Researcher: The target is the bacterial very short patch repair endonuclease.

Target sequence: MDVHDKKTRSFNMSQIKSSGTKPEKTVRSLCHKLGLRFRLNRTIHGTKPDLVLVSRKLAVFVHGCFWHSHNCKFGNVYPKTNAIFWAEKRQRTLERDFQNIKNLEENSWSALVIWECDLKDLDKTQKIILDKISTLF

Starting binder: QVPPEVLERLLEIAREGKEEGDASEALREIFDVLEENGYEAVAADYLDYFAFYLEGLMSFEEVKEKAEKL

Co-folded model of the target and the binder:
Amino acid sequence: MDVHDKKTRSFNMSQIKSSGTKPEKTVRSLCHKLGLRFRLNRTIHGTKPDLVLVSRKLAVFVHGCFWHSHNCKFGNVYPKTNAIFWAEKRQRTLERDFQNIKNLEENSWSALVIWECDLKDLDKTQKIILDKISTLF
Amino acid sequence: QVPPEVLERLLEIAREGKEEGDASEALREIFDVLEENGYEAVAADYLDYFAFYLEGLMSFEEVKEKAEKL
């Protein structure tokens, strides 16, 4: 059961596994399946995308619908007990999201936002990605 | 107002999500469980506390106590 060679263990130990939420990892897997080369942990014009397609100057952001105030069922939940805290936090996030897109576009980069709720339908998400890429050329 | 068995499921999701660093996924899963079990009308109250816990602003014992009183 517990038998595995040192090379397999060393390879696993060399991987950085602390980064990335499940939705982010889902998008990475989808891009990999699609044959798209991507980079992680890149700062692009002051923004920190969840992944980048460098050859296409495309920054991809995977947004949680509650935190980024998506217009969907989950994103339209408005907590009441800590309402001021959540309103201020979500407003700061919206301002940062707007500034990130502006920074990218002013520097000839494109942004793609993938919403967490869209990831329930991977065929649709794949189409969203491929459609975006097709507009960059 | 949520039955104890549903609340225990929510608490498990929240704790696992915090341990794994998947706060956004955990909160969505909590919302989905509440919706699937017919508790949409009170979801905002539960999500408030669970989101606070996932952000590190409330301990697990605090969120459990507050959620049990809803």

All structures and effects here are computed, judged from a model's prediction of the interface with no laboratory measurement.

The first mutant is Tyr49Ala with Phe52Ala. What do those binder residues touch?

Modeller: Tyr49 rests on the target's Thr81, and Phe52 on its Asn82, Phe85 and Trp86. The mutant is predicted to be deleterious. Ala49 has no lasting contact and Ala52 only grazes Asn82 and Trp86, so lost cover over the target's aromatic rings may be the cost.

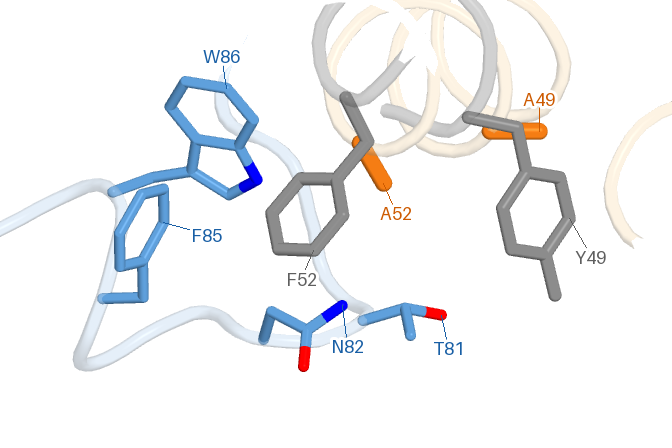
Phe52Ala and Tyr49Ala near target Thr81, Asn82, Phe85 and Trp86, with old side chains gray, new ones orange and target residues blue. These views use one predicted model apiece and draw its polar contacts as dashes; the text follows the consensus of the predictions, so the two can differ.

Researcher: What about Ser24Lys with Asp48Tyr?

Modeller: Ser24 hydrogen bonds to target Trp67 and Glu116, and Asp48 to the target's Lys80–Asn82 backbone and its Asn82 and Trp86 side chains. By the model, this mutant is far less likely to bind, and it cannot be placed reliably. Either larger residue could disrupt a snug polar site.

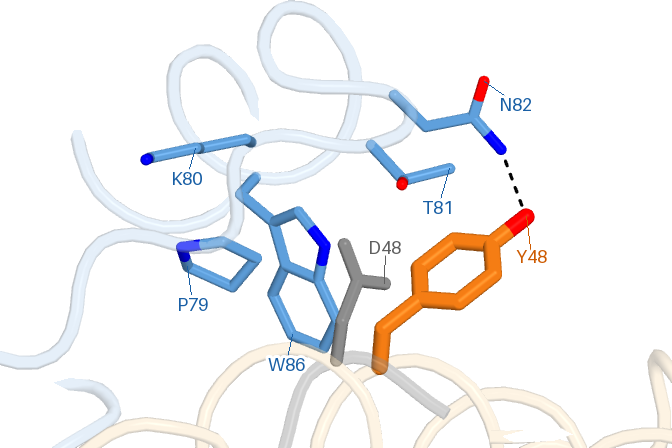
Asp48Tyr beside target Pro79, Lys80, Thr81, Asn82 and Trp86.

Researcher: And Glu25Ile, Leu27Gln and Glu40Asp?

Modeller: Glu25 lies against target Lys22, Leu27 sits among the target's Phe66, Trp67 and Phe74, and Glu40 brushes its Lys73. The combination is far inferior by the score, with no dependable binding arrangement. A polar glutamine among aromatic rings is a plausible culprit, though it is not isolated.

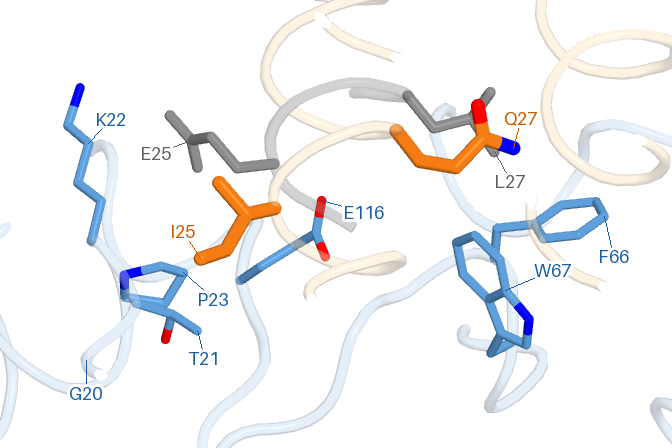
Glu25Ile and Leu27Gln with target Lys22, Pro23, Phe66, Trp67 and Glu116.

Researcher: How does Leu27Met with Ala44Lys fare?

Modeller: Leu27 has those three aromatic partners, while Ala44 skims target Val77, Tyr78 and Pro79. The pair is predicted to be strongly deleterious. Met27 keeps the same partners, Lys44 makes only glancing contact, and binder Ser24 loses its hydrogen bond to target Trp67. That hardly explains so large a drop.

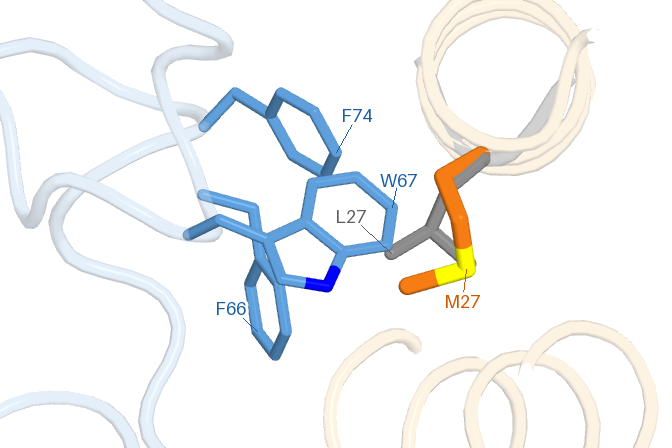
Leu27Met among target Phe66, Trp67 and Phe74.

Researcher: What does Glu25Trp do alone?

Modeller: Glu25, in the binder's second helix, leans on target Lys22. This mutation is predicted to be beneficial, and the mutant becomes the parent, the design that later mutations build on. Trp25 covers target Lys22 and Pro23, and its backbone hydrogen bonds to target Glu116. The broad ring probably helps by burying more nonpolar surface.

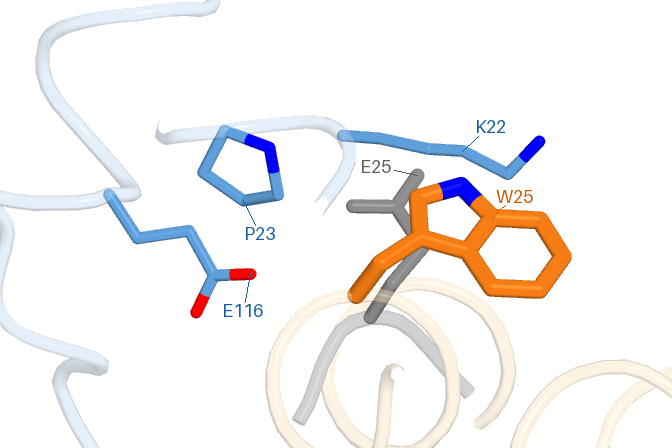
Glu25Trp with target Lys22, Pro23 and Glu116.

Researcher: Now Asp32Lys, Glu40Asn, Asp48Phe and Glu55Arg?

Modeller: Asp32, Glu40 and Glu55 form salt bridges with target Lys120, Lys73 and Lys89 respectively, and Asp48 bonds to target Asn82 and Trp86. Binding is much less likely by the model, which finds no convincing placement. Four acids disappear and two positive charges arrive near target lysines, so repulsion may contribute.

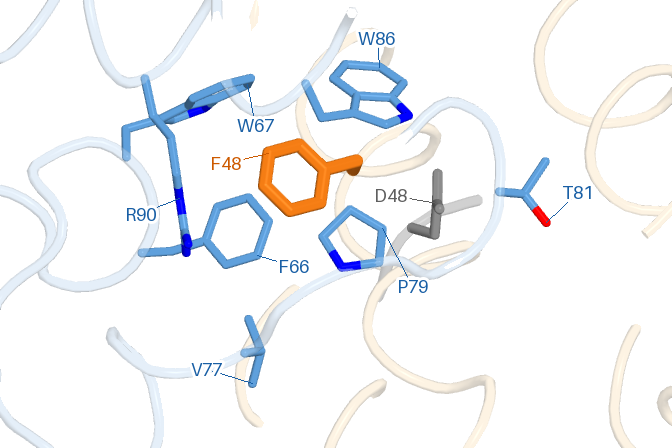
Asp48Phe with target Phe66, Trp67, Val77, Pro79, Thr81, Trp86 and Arg90.

Researcher: What about Trp25Ile, Asp32Trp and Asp48Phe?

Modeller: Trp25 covers target Lys22 and Pro23, Asp32 pairs with target Lys120, and Asp48 holds its hydrogen bond network. By the score, the mutant is far inferior to the parent. Ile25 still meets Lys22 and Pro23, but Trp32 finds no regular partner. The binder shifts, with Phe48 against target residues including Phe66, Trp86 and Arg90. These nonpolar contacts apparently cannot replace the lost polar ones.

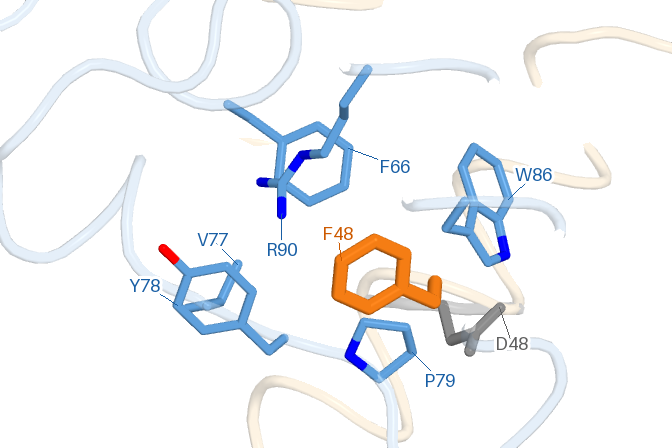
Asp48Phe with target Phe66, Val77, Tyr78, Pro79, Trp86 and Arg90, the old binder overlaid on the new pose.

Researcher: And Glu35Pro with Asp48Glu?

Modeller: Glu35 makes a salt bridge to target Lys73, and Asp48 bonds to the target's Thr81, Asn82 and Trp86. The predicted effect is deleterious. Glu48 preserves those bonds, while Pro35 loses touch with the target. Proline may strain the second helix, though the longer glutamate could also contribute.

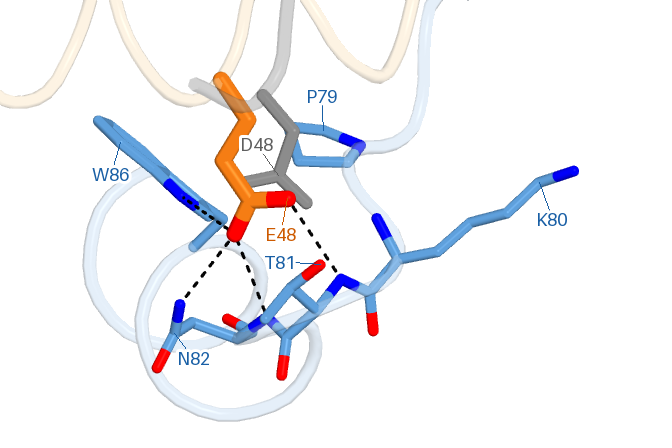
Asp48Glu beside target Pro79, Lys80, Thr81, Asn82 and Trp86.

Researcher: How about Arg28Phe with Asp48Asn?

Modeller: Arg28 touches target Phe74 and Glu116 but lies near the positive target Lys120. Asp48 bonds to the same loop and Trp86. This mutant is more likely to bind, by the model, and takes over as parent. Phe28 nestles against target Phe74, Cys117 and Lys120, plausibly adding nonpolar contact while removing repulsion. Asn48 gives up the backbone bonds but keeps those to Asn82 and Trp86. Their contributions cannot be separated.

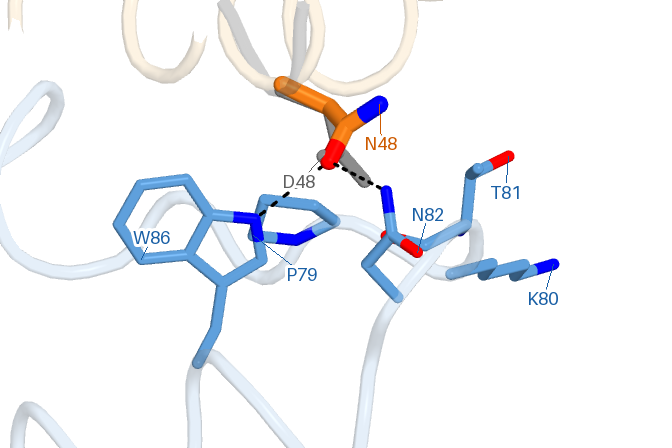
Asp48Asn beside target Pro79, Lys80, Thr81, Asn82 and Trp86.

Researcher: What happens with Leu47Glu and Leu57Ala?

Modeller: Leu47 contacts target Phe74 and Val77, and Leu57 contacts target Phe85. Together the mutations are predicted to be severely deleterious, leaving the binder's position uncertain. Putting a charge against a nonpolar patch is probably costly, and trimming Leu57 may add to that.

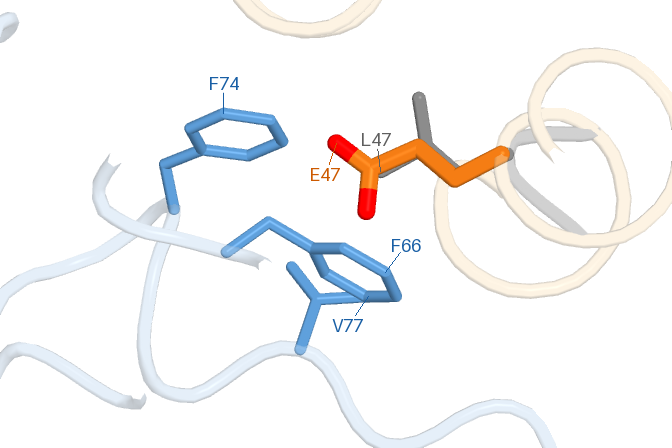
Leu47Glu near target Phe66, Phe74 and Val77, the mutant overlaid on the parent's pose.

Researcher: And Phe31Trp by itself?

Modeller: Phe31 lies against target Lys73, Phe74 and Val77. The change is predicted to be neutral, so the parent stays. Trp31 meets the same three residues, suggesting that a larger ring fits but adds little.

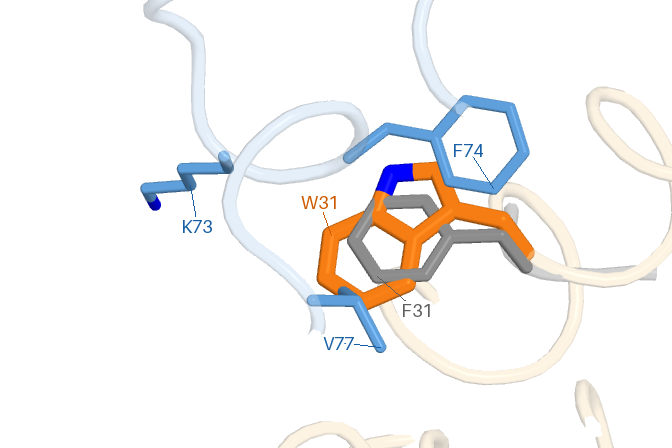
Phe31Trp against target Lys73, Phe74 and Val77.

Researcher: What of Ser24Tyr, Leu27Ile, Asn48Leu and Leu57Gly?

Modeller: Ser24 bonds to target Trp67 and Glu116, and Asn48 to target Asn82 and Trp86. Leu27 sits in the target's aromatic cluster, and Leu57 on its Phe85. This set is far inferior by the score and yields no trustworthy pose. Both polar sites change at once, and leucine's side chain cannot hydrogen bond, but no single mutation can be blamed.

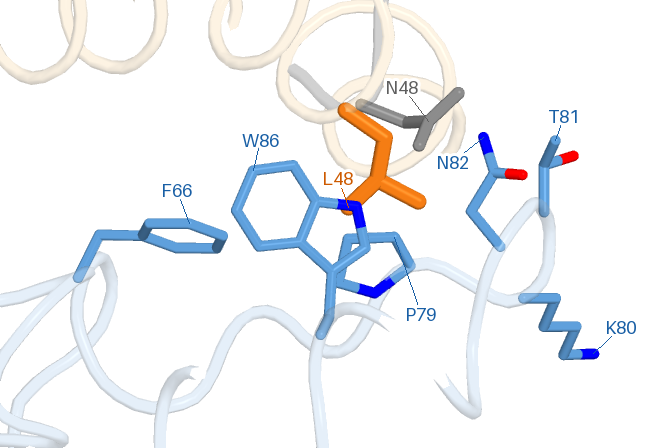
Asn48Leu near target Phe66, Pro79 to Asn82, and Trp86, the mutant overlaid on the parent's pose.

Researcher: Then Asp22Met, Ser24Val, Leu47Val and Ala51His?

Modeller: Binder Asp22 bonds to the backbone of target Lys22, and Ser24 to target Trp67 and Glu116. Leu47 touches the target's Phe74 and Val77, and Ala51 its Trp67 and Trp86. The model makes binding far less likely and settles on no clear arrangement. Losing the hydrogen bonding side chains at 22 and 24 is one possible cause.

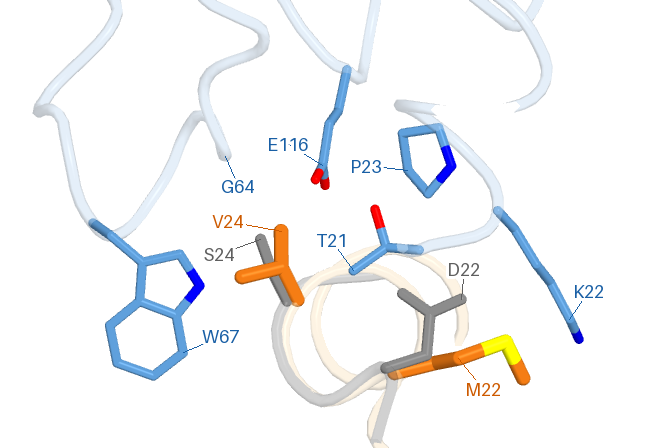
Ser24Val and Asp22Met near target Thr21, Lys22, Pro23, Trp67 and Glu116, the mutant overlaid on the parent's pose.

Researcher: How do Asp22Glu, Glu35Ala and Tyr49Met compare?

Modeller: Asp22 meets target Thr21 and Lys22, Glu35 pairs with target Lys73, and Tyr49 touches target Thr81. They are predicted to be strongly deleterious together. Glu22 retains the old contacts, whereas Ala35 and Met49 make no persistent ones. These modest losses leave the size of the effect unexplained.

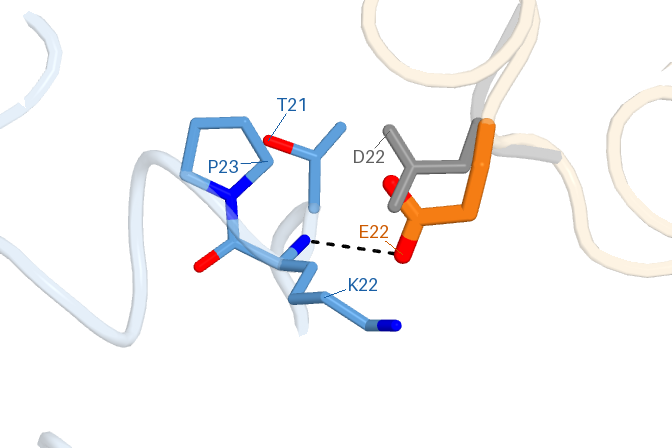
Asp22Glu beside target Thr21, Lys22 and Pro23.

Researcher: What about Trp25Tyr, Glu35Lys, Asn48Asp and Phe52Met?

Modeller: On the target, Trp25 touches Pro23, Glu116 and Lys120, Glu35 pairs with Lys73, Asn48 bonds to Asn82 and Trp86, and Phe52 covers Asn82, Phe85 and Trp86. By the score, the mutant is about level with the parent, which is retained. Tyr25 covers target Lys22 and Pro23, Asp48 regains backbone bonds, and Met52 keeps all three partners. Lys35 loses the salt bridge, which therefore seems dispensable, although gains may mask losses.

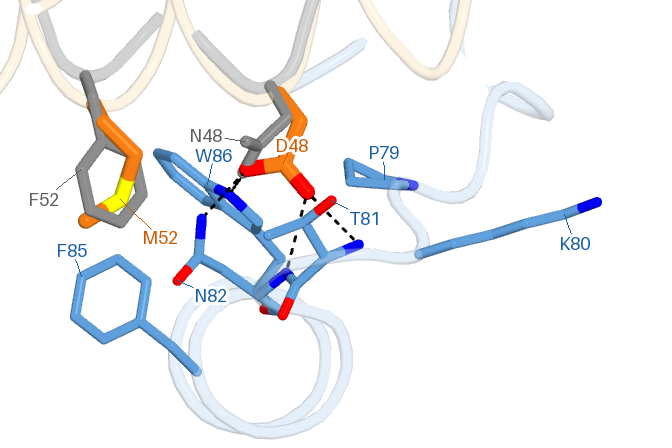
Asn48Asp and Phe52Met with target Pro79 to Asn82, Phe85 and Trp86.

Researcher: And Ala44Tyr, Phe52Leu and Glu55Tyr?

Modeller: Ala44 skims target Val77 to Pro79, Phe52 covers target Asn82, Phe85 and Trp86, and Glu55 touches the target's Trp67 and pairs with its Lys89. This mutant is much less likely to bind, by the model. Tyr44 reaches Val77, and Tyr55 bonds to Trp67 and touches Trp86, but Leu52 only brushes Asn82. The new contacts may not repay the lost aromatic cover and salt bridge.

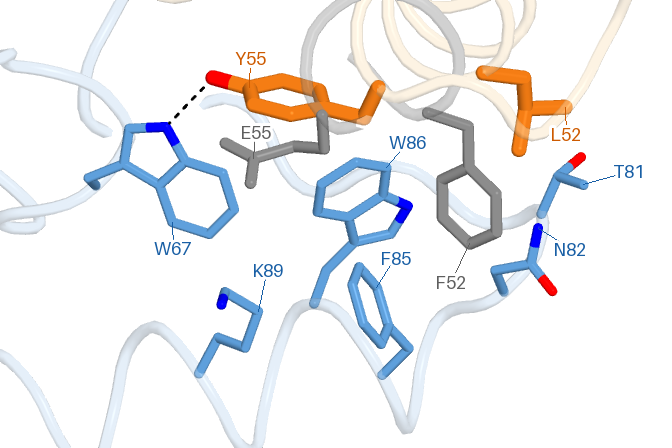
Phe52Leu and Glu55Tyr with target Trp67, Thr81, Asn82, Phe85, Trp86 and Lys89.

Researcher: What does Phe31Ile do?

Modeller: Phe31 spans target Lys73, Phe74 and Val77. The mutation is predicted to be deleterious. Ile31 no longer reaches Lys73, and binder Leu27 and Leu47 both lose contact with target Phe74. Since tryptophan is tolerated, this site seems to favor a broad ring.

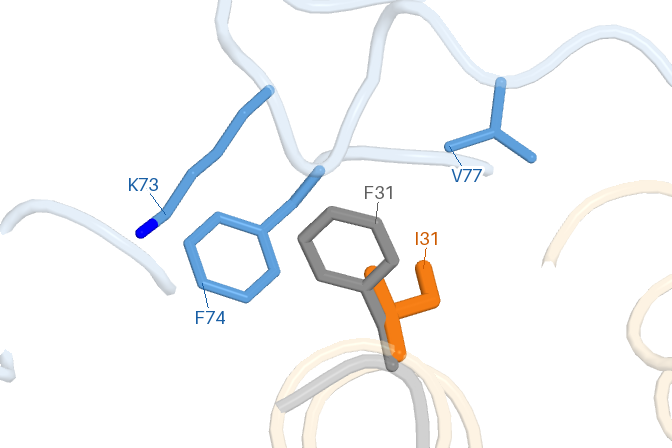
Phe31Ile near target Lys73, Phe74 and Val77.

Researcher: How about Asp32Glu, Ala51Leu and Phe52Met?

Modeller: Asp32 pairs with target Lys120, Ala51 touches target Trp67 and Trp86, and Phe52 covers target Asn82, Phe85 and Trp86. The mutant is superior by the score and becomes the parent. Glu32 keeps the salt bridge and also lies along Lys120. Leu51 adds target Phe66, while Met52 retains only Trp86, and binder Ser24 and Leu27 lose Trp67. Fuller filling of the aromatic cluster may explain the gain, though no mutation is isolated.

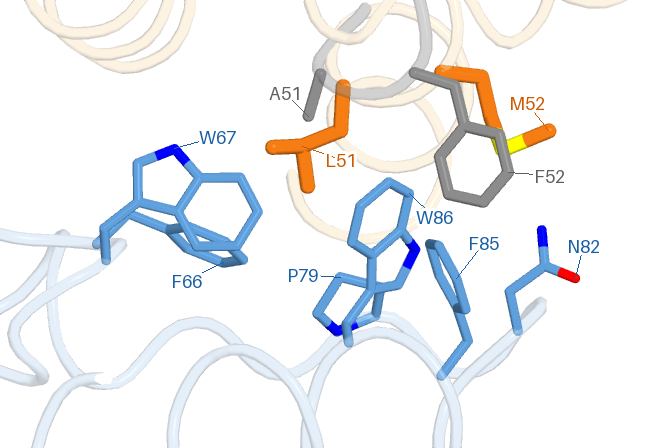
Ala51Leu and Phe52Met with target Phe66, Trp67, Pro79, Asn82, Phe85 and Trp86.

Researcher: And Leu10Ala, Glu35Phe, Ala44Ser and Leu47Ala?

Modeller: Leu10 has no regular target contact. Glu35 pairs with target Lys73, Ala44 skims target Val77 to Pro79, and Leu47 touches target Phe74 and Val77. The set is predicted to be beneficial and is carried forward. Ala10 remains away from the target, Phe35 lies against target Lys73 and Phe74, Ser44 forms a backbone-to-backbone hydrogen bond with target Lys80, and Ala47 meets target Pro79. Small residues may let the third helix approach that loop, but the credit cannot be divided.

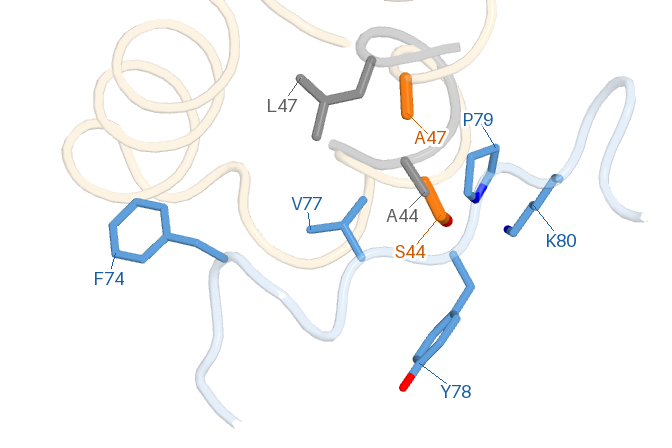
Ala44Ser and Leu47Ala with target Phe74, Val77, Tyr78, Pro79 and Lys80.

Researcher: Which design is best overall?

Modeller: That last mutant, which is far superior to the start by the score and has a confidently predicted interface. It carries Leu10Ala, Glu25Trp, Arg28Phe, Asp32Glu, Glu35Phe, Ala44Ser, Leu47Ala, Asp48Asn, Ala51Leu and Phe52Met.

Final binder: QVPPEVLERALEIAREGKEEGDASWALFEIFEVLFENGYEAVASDYANYFLMYLEGLMSFEEVKEKAEKL

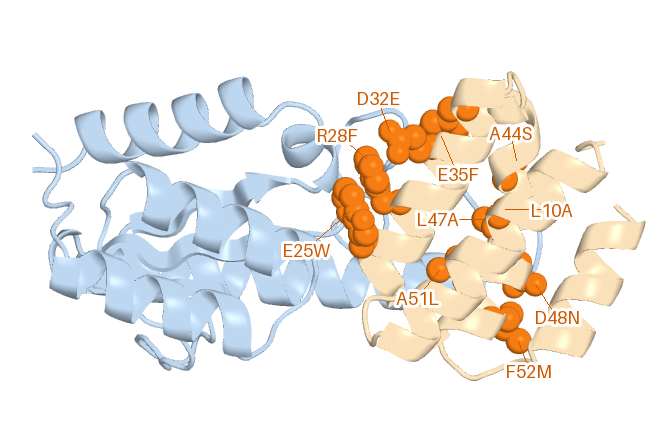
The whole final complex, with the target pale blue, the binder pale orange and side chains that differ from the start as orange spheres.

Researcher: So what does this target want from a binder?

Modeller: The predictions favor broad nonpolar cover with a few well-placed polar groups. On the binder's second helix, that means aromatic rings at 25, over target Lys22 and Pro23, and at 28, 31 and 35, around target Phe74. Leucine at 27 and 51, methionine or phenylalanine at 52, and leucine at 57 serve the target's Phe66, Trp67, Phe85 and Trp86.

The favored polar residues are Asp22 against the target's Lys22 backbone, Ser24 at its Glu116, an acid at 32 for its Lys120, and asparagine or aspartate at 48 for its Asn82 and Trp86. Small residues at 44 and 47 suit the target's Pro79–Lys80 loop.

The predictions argue against bulky or nonpolar replacements at 24 and 48, large residues at 44, a charge at 47, proline in the second helix, losing the ring at 31, and swapping several lysine-facing acids at once. Only the preferences at 25 and 31 rest on single mutations, and the others are inferred from combinations.